User: My target is DNA-directed RNA polymerase subunit beta from Nocardia, possibly just one domain of it.

Target sequence: MNRERGDVPAGGGGAPEAWGMIYRRAFGLDAHVQPGSGRLVVRGGKTLAALTMPSALGARVRGRLVDKSGSAGPIIAHPRSMWWTFLTLPADADLTDPLLHAEMFRHYVDIAGVNAEIALPSPGSLQSDVYRLWTDAPIGDHRPLAGDVLTAVRECVAAQRVR

Starting nanobody (VHH): QLQLVESGGGLVQAGGSLRLSCTASGSTFAMGWFRQGPGKEREFVASIWRLSGSIYYADSVKGRFTISRDNAKNTLYLQMNSLKSEDTAVYYCAAYSRSSSGQLNQHWGKGTRVTVSS

Here is the predicted structure of the unmutated complex.
Amino acid sequence: MNRERGDVPAGGGGAPEAWGMIYRRAFGLDAHVQPGSGRLVVRGGKTLAALTMPSALGARVRGRLVDKSGSAGPIIAHPRSMWWTFLTLPADADLTDPLLHAEMFRHYVDIAGVNAEIALPSPGSLQSDVYRLWTDAPIGDHRPLAGDVLTAVRECVAAQRVR
Amino acid sequence: QLQLVESGGGLVQAGGSLRLSCTASGSTFAMGWFRQGPGKEREFVASIWRLSGSIYYADSVKGRFTISRDNAKNTLYLQMNSLKSEDTAVYYCAAYSRSSSGQLNQHWGKGTRVTVSS
Repeated sequence: MNRERGDVPAGGGGAPEAWGMIYRRAFGLDAHVQPGSGRLVVRGGKTLAALTMPSALGARVRGRLVDKSGSAGPIIAHPRSMWWTFLTLPADADLTDPLLHAEMFRHYVDIAGVNAEIALPSPGSLQSDVYRLWTDAPIGDHRPLAGDVLTAVRECVAAQRVR
Repeated sequence: QLQLVESGGGLVQAGGSLRLSCTASGSTFAMGWFRQGPGKEREFVASIWRLSGSIYYADSVKGRFTISRDNAKNTLYLQMNSLKSEDTAVYYCAAYSRSSSGQLNQHWGKGTRVTVSS
């Protein structure tokens, strides 16, 4: 008998549906298995927006958030494409502002807000682990404010300039 | 070098429709439409991201414009319905690509002009 599973999947090979239940119960992510694709997804809304950026920028943004507040994530890595997705609380920012989107597009930052589908990791699924892994796993339902992540992006971009 | 070629612009009466196309000469990760009206800064219209599957619209066009992509042809579309005079602008296609060295690059088309007459 292989009894590797605990109360929270830790790489013992959970089905996406099992991860969906854990995300809902433990992390406040109302995730479900998407028909057809089999991906585990959650929908953006009042309490969730995704900010996706190149991993090099994401690492610097993460560092700034940790320095300022002691935590940065949840953060999803996309290992094949080298992108990171920050799961955020959008309450402090107008994520519908077209000038914001234009600014962020120029820095390779995607803003996914209300009704966006956000694919989540299914740890221990070999097929899913190729596409999505937690860089920073959820801790309860805590998420950084979207505005704080956007500010960190701006600071990281400004710091690239040579004086 | 990735090339982006827009087409489909023109003169149209208010309330009318146009469909813009943008063909990329190679693979892209994300594509979007921007526009620049007279005396204004270039502003975001809509985007579609390959990785996330995200589609996003500026509030001023939501419900009237539809973005879509044909991945096999590397072609981005913008269906514009219920056009208003404030939609008059040069419309630019933008895209992200990945070079053989893995570097992400941003590309812009030359633009296609849309004029909405009252």

What is the site like?

Expert: It spans helical Pro98, His101, Ala102, Phe105 and Arg106, strand residues including Trp83 and Asp110, and loop residues such as Ser81 and Tyr108. That makes a largely aromatic and nonpolar surface with some charged groups. Numbering is sequential along each chain, not by an antibody scheme. All structures and outcomes here are predictions from models, untested by experiment.

User: The first trial is A94Y. Binder Ala94 rests against target Phe105. What happens?

Expert: It ranks lower than the start, which remains the incumbent. The complex cannot be modelled reliably, but tyrosine may be too large for a space that suits a methyl group.

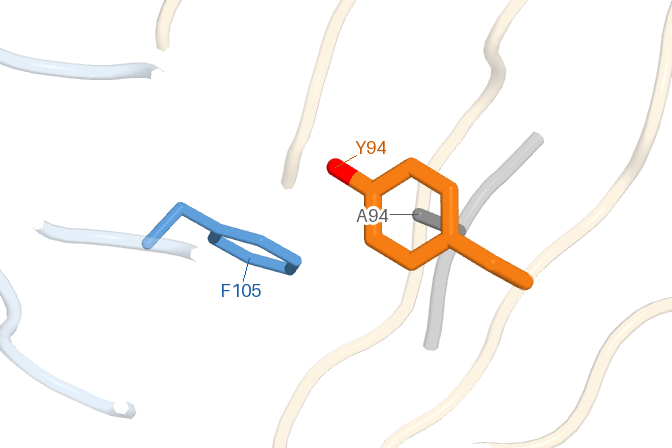
A94Y beside target Phe105, with the old side chain gray, the new one orange and target residues blue. The close-ups each come from a single predicted structure, whose polar contacts are dashed; the text goes by what most predictions agree on, which may be fewer bonds.

User: What about Q106L? Binder Gln106 hydrogen-bonds to the backbone of target Phe105, and meets target Tyr108 through packing and a bond from its own backbone.

Expert: Predicted affinity is lower, and no dependable placement emerges. Leucine cannot make the side-chain hydrogen bond, which may matter in this background.

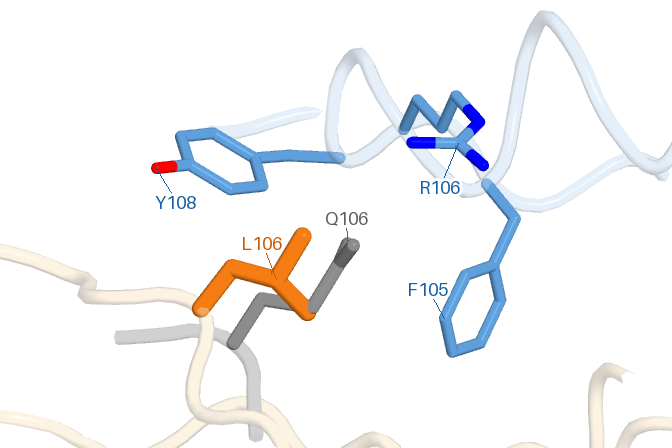
Q106L with target Phe105, Arg106 and Tyr108.

User: And L51K, where binder Leu51 lies against target Trp83?

Expert: The ranking is about the same, so the incumbent stays. Lys51 finds no lasting partner and binder Trp49 loses target Trp83, while binder Arg98 gains target Met82. These changes may roughly offset each other.

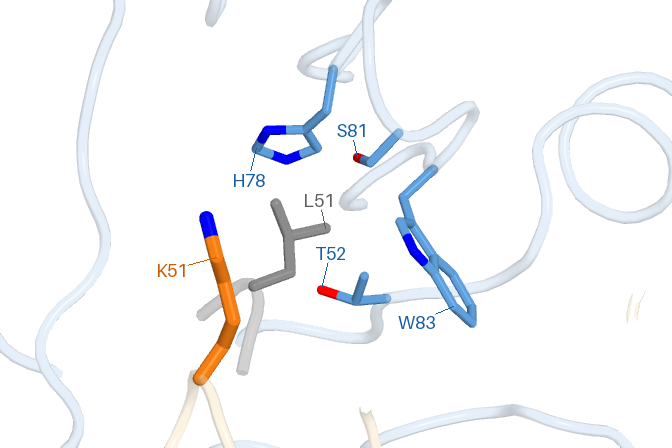
L51K with target Thr52, His78, Ser81 and Trp83.

User: Q106F again replaces the glutamine that touches target Phe105 and Tyr108. How does it fare?

Expert: The calculation disfavors it and gives no trustworthy arrangement. Like leucine, phenylalanine lacks the amide that may help seat the starting binder.

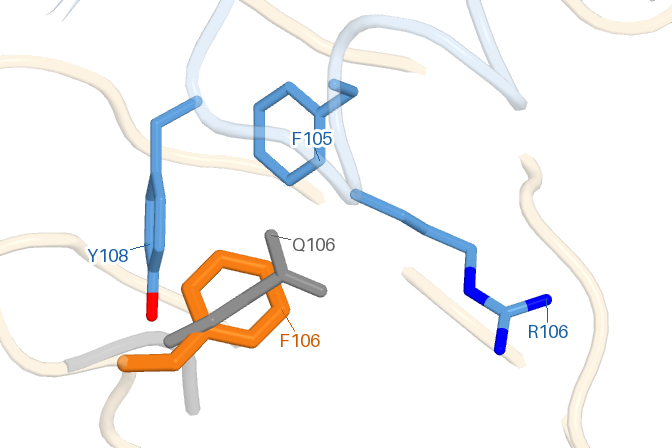
Q106F with target Phe105, Arg106 and Tyr108.

User: Binder Tyr96 contacts target Trp83, Phe105 and Tyr108, hydrogen-bonding to the backbones of the latter two. What does Y96I do?

Expert: The modelled interface improves greatly, making this the incumbent. Ile96 touches the same aromatics without those bonds. Binder Glu43 and Asp59 reach target Pro98 and Thr96 respectively, and binder Phe44 forms a backbone bond with that proline, though Phe44 and Trp49 lose some packing. A smaller, branched hydrophobe probably lets the binder settle more comfortably.

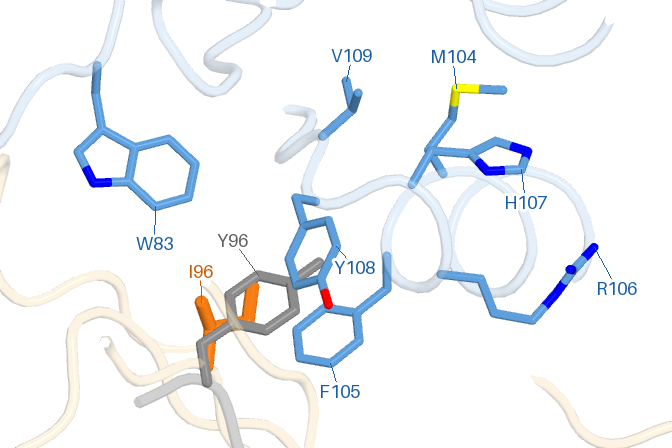
Y96I among target residues including Trp83, Phe105 and Tyr108.

User: How about W49L/S54G/N105Y? Binder Trp49 lies against target Trp83 and Asp110, Ser54 bonds to the backbone of target Glu117, and Asn105 grazes target Tyr108.

Expert: It is a far poorer predicted binder, with no reliable position on the target. Losing the broad indole ring is a plausible cause, but this trial cannot separate the mutations.

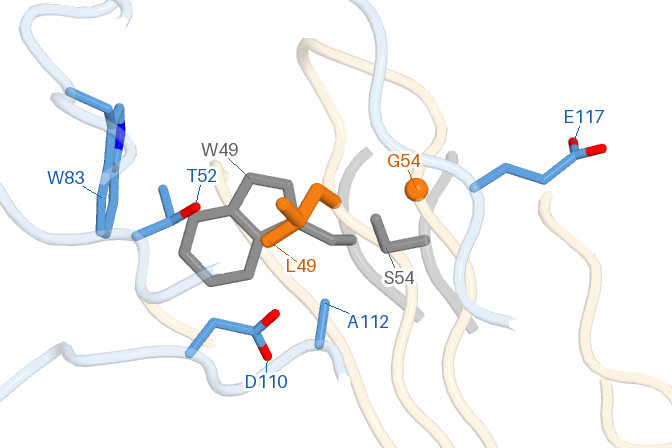
W49L and S54G near target Trp83, Asp110 and Glu117.

User: F29G removes a binder ring that leans on target Ser81 and Trp83. What follows?

Expert: The variant ranks lower. Gly29 has no persistent contact, and the binder's Glu43 packing and Phe44 backbone bond at target Pro98 disappear. Gains elsewhere, including a bond from binder Ser52 to target Asp110, apparently do not make up for the missing side chain or glycine's flexibility.

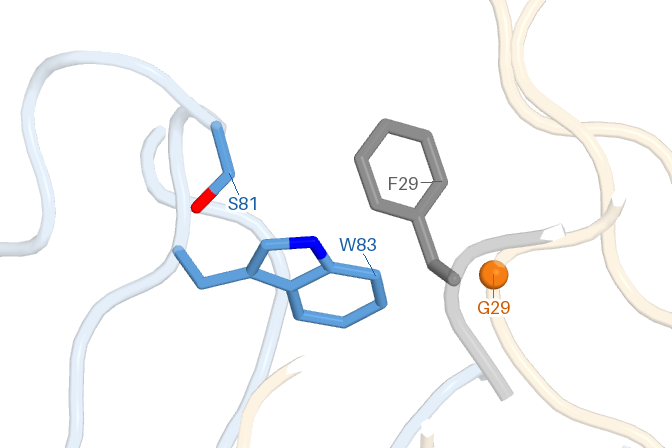
F29G with target Ser81 and Trp83.

User: Binder Ser47 only brushes target Asp110. What comes of S47Y?

Expert: Predicted affinity is essentially unchanged, and serine stays. Tyr47 hydrogen-bonds to target His101, Asp110 and the Ile111 backbone, and lies against the histidine. The contacts do not explain why these additions bring no gain.

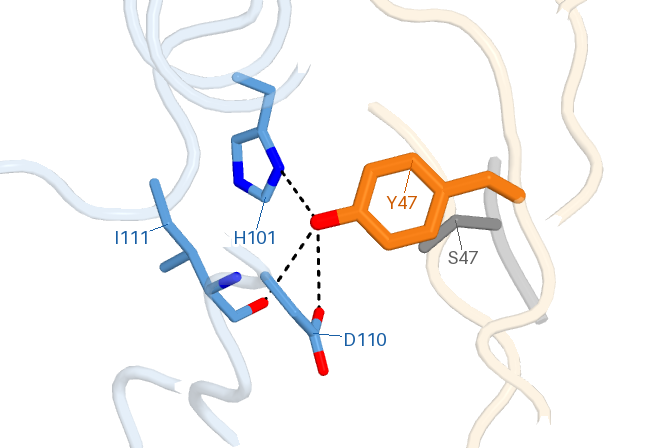
S47Y with target His101, Asp110 and Ile111.

User: And R50G? Binder Arg50 has no consistent partner on the target.

Expert: It ranks about level and is not kept. Glycine is equally unengaged, although binder Arg98 picks up target Met82. The side chain at position 50 seems to contribute little.

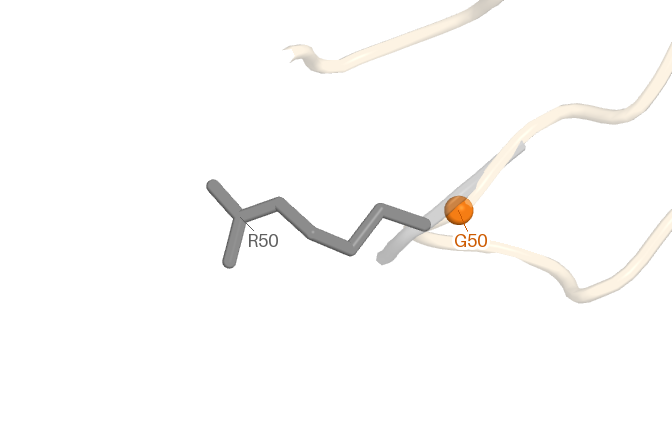
R50G, with no target residue close enough to draw.

User: Binder Leu104 touches target Pro54, Trp83 and Tyr108, and its backbone bonds to that tyrosine. What about L104S?

Expert: The calculation has no clear preference, so leucine remains. Ser104 keeps only the Tyr108 packing, and the binder shifts, losing contacts at target Pro98 while its Ser47 and Trp49 reach target Phe105. That repositioning may compensate.

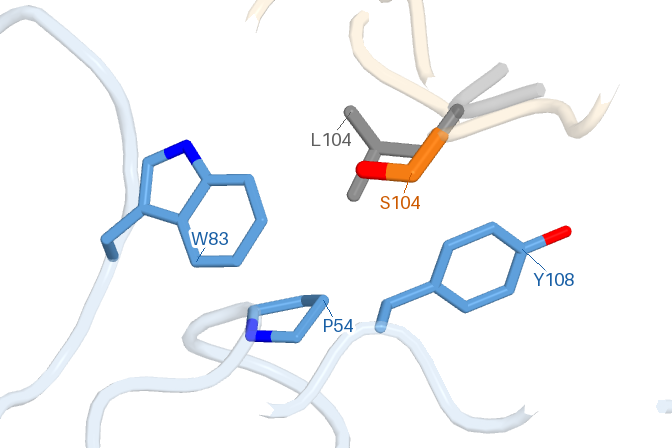
L104S with target Pro54, Trp83 and Tyr108.

User: L51N/A94F/L104W changes that same leucine, along with Leu51, now against target His78, Ser81 and Trp83, and Ala94, against target Phe105. The result?

Expert: Predicted affinity is much lower, and the binding geometry is uncertain. Two enlarged side chains could crowd the target's aromatics while asparagine gives up nonpolar packing, but no single mutation can be blamed.

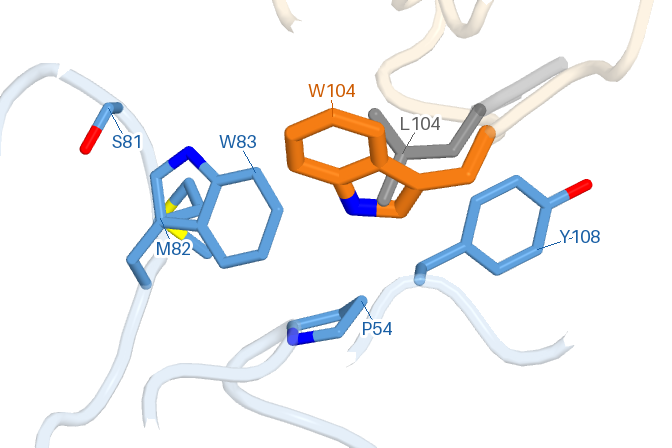
L104W near target Pro54, Trp83 and Tyr108.

User: Consider W49Y/Y56V/I96M. Binder Trp49 meets target Trp83 and Asp110. Tyr56 touches target His101 and Gly113 and bonds to the target's Leu95 backbone, while Ile96 sits among target Trp83, Phe105 and Tyr108.

Expert: This combination is strongly disfavored by the calculation, which settles on no credible complex. Reshaping three packing residues together probably spoils the fit, with each one's share unknown.

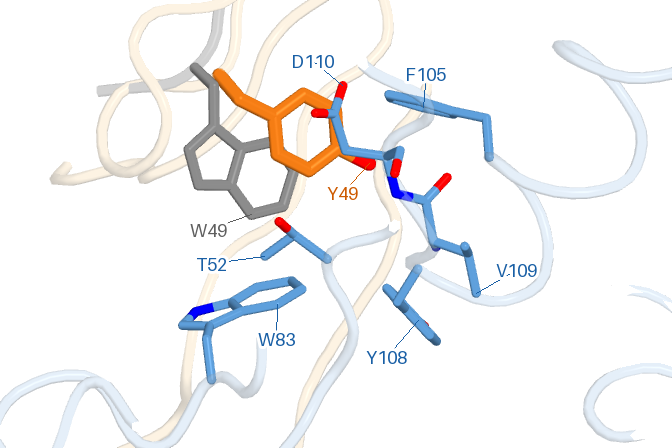
W49Y near target Trp83, Phe105, Tyr108 and Asp110.

User: What if W49N alone replaces the ring touching target Trp83 and Asp110?

Expert: It ranks far lower, and the binder cannot be placed with confidence. This isolates position 49, suggesting that a small polar amide cannot stand in for tryptophan's large packing surface.

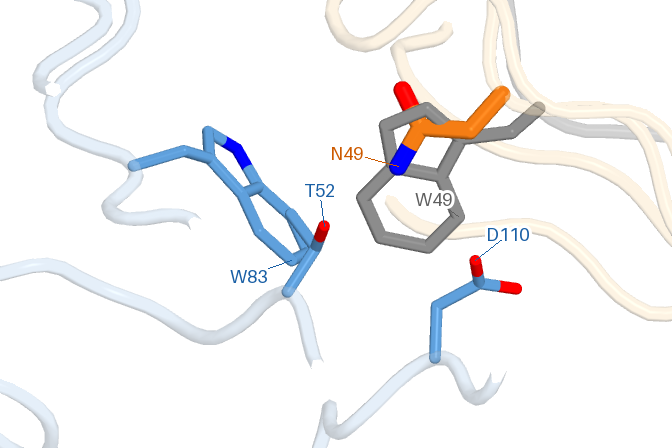
W49N with target Thr52, Trp83 and Asp110.

User: How does Q106L fare on the Y96I incumbent? Here binder Gln106 has its original hydrogen bonds and lies against target Arg106 and Tyr108.

Expert: It is a far better predicted binder and becomes the incumbent. Leu106 packs against target Phe105 and Arg106 and keeps its backbone bond to Tyr108. Binder Ala30 and Ser47 also reach Phe105, while some contacts at target Pro98 go. The same mutation ranks lower alongside binder Tyr96, so Ile96 plausibly seats the binder where nonpolar packing is worth more than glutamine's hydrogen bond.

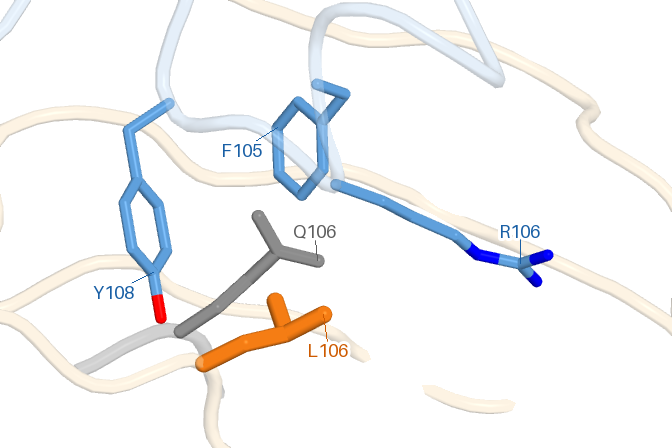
Q106L with target Phe105, Arg106 and Tyr108.

User: Binder Ser99 makes no sustained contact with the target. Does S99D matter?

Expert: Predicted affinity hardly moves, and the incumbent stands. Asp99 also lacks a partner, so its charge probably faces solvent. Binder Asp59 loses target Pro98 at no evident cost.

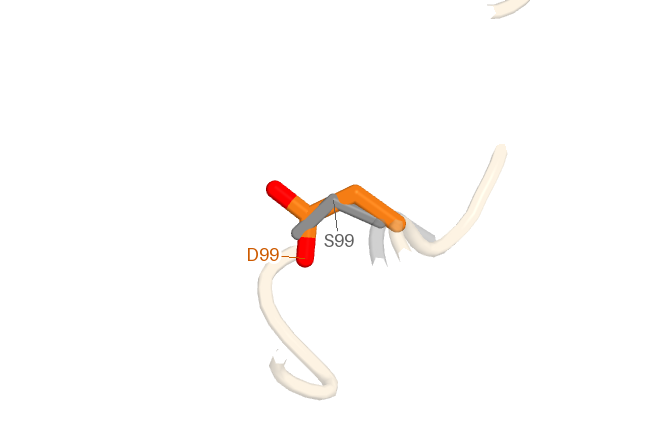
S99D, with no target residue near enough to show.

User: And A30K, where binder Ala30 now touches target Phe105?

Expert: The modelled interface deteriorates. Lys30 keeps that contact and adds a salt bridge to target Asp110, but binder Trp49 loses target Phe105, Tyr108 and Val109. The long lysine may displace the tryptophan, costing more than the charge pair returns.

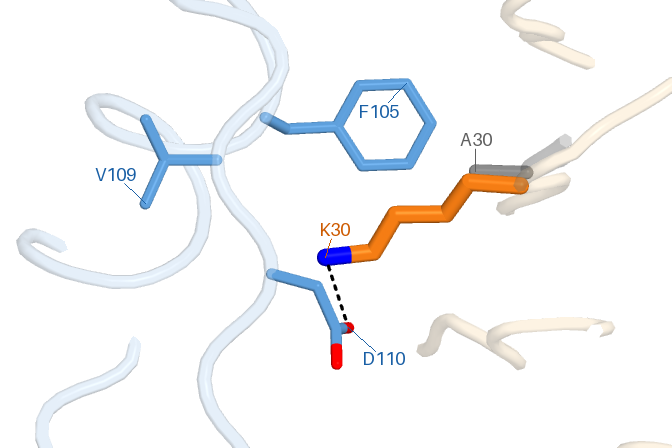
A30K with target Phe105, Val109 and Asp110.

User: What about F29E/M31V/S52T? Binder Phe29 rests on target Trp83, Met31 skims target Phe105, and Ser52 hydrogen-bonds to target Asp110.

Expert: It ranks higher, and all three mutations carry forward. Glu29 both packs against Trp83 and hydrogen-bonds to it, while Val31 remains marginal. Binder Thr52 keeps the Asp110 bond and adds contact with the target's own Thr52. Binder Phe44 gains target Phe105 as Ala94 loses it. Adding interactions while preserving the old ones at positions 29 and 52 may help, though no mutation is isolated.

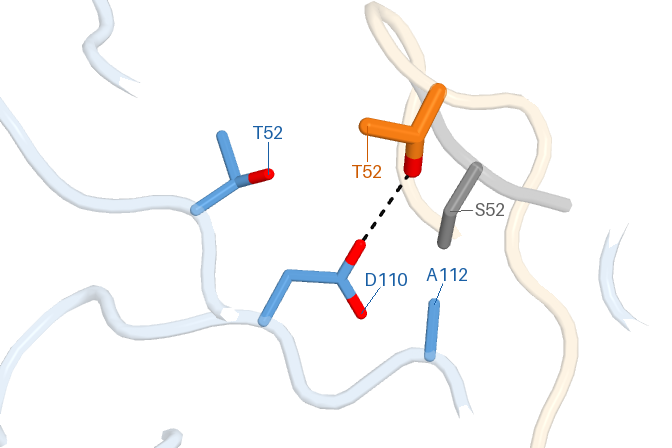
S52T with target Thr52, Asp110 and Ala112.

User: And A30I/S54K/Y56R? Binder Ala30 touches target Phe105, Ser54 now bonds to target Asp110, and Tyr56 contacts target Thr96 and His101, bonding to the threonine's backbone.

Expert: Predicted affinity is far lower, and the binder docks differently. Ile30 meets target Ala26 and Phe27, Lys54 forms a salt bridge with target Asp141, and Arg56 lightly touches target Arg25 and Asp141. The added bulk and positive charge may together be incompatible with the original site.

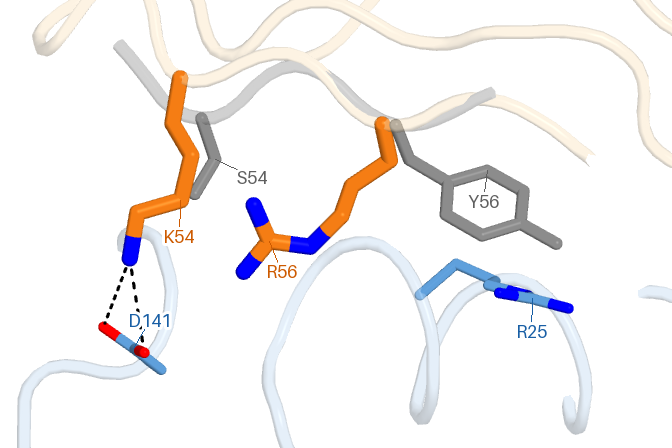
Y56R and S54K near target Arg25 and Asp141, with the old binder laid onto the new pose.

User: Which design is best overall?

Expert: The one carrying F29E/M31V/S52T/Y96I/Q106L, which ranks far higher than the start and has a confidently predicted interface.

Final sequence: QLQLVESGGGLVQAGGSLRLSCTASGSTEAVGWFRQGPGKEREFVASIWRLTGSIYYADSVKGRFTISRDNAKNTLYLQMNSLKSEDTAVYYCAAISRSSSGQLNLHWGKGTRVTVSS

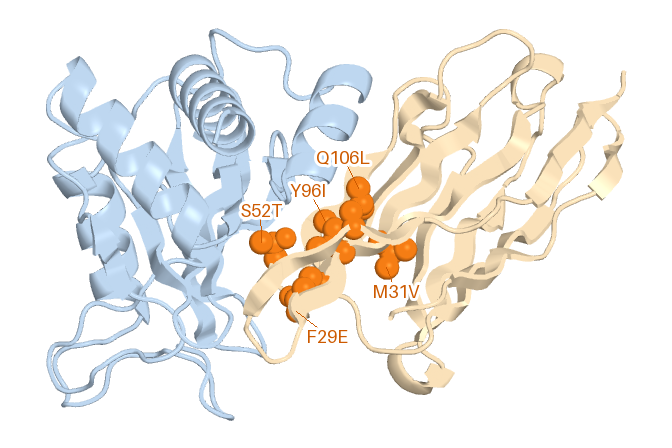
The whole final complex, with the target pale blue, the binder pale orange and side chains that differ from the start as orange spheres.

User: What does this target want from a binder?

Expert: The predictions favor closely fitted nonpolar packing around target Trp83, Phe105 and Tyr108. On the binder, that means a large tryptophan at 49, a compact isoleucine at 96 and, once that isoleucine is present, leucine at 106. Binder Phe34, Phe44 and Tyr56 cover the target helix, though none is varied alone.

Around this core, the favored design offers small hydroxyl side chains at binder 52 and 54 to target Asp110, and a side chain at 29 that reaches target Trp83. Binder positions 47, 50, 51, 99 and 104 tolerate the single mutations tried.

The predictions argue against shrinking binder Trp49, stripping position 29 to glycine, or enlarging Ala30 and Ala94. They favor preserving the fit around the target's aromatics over adding a hydrogen bond or salt bridge for its own sake.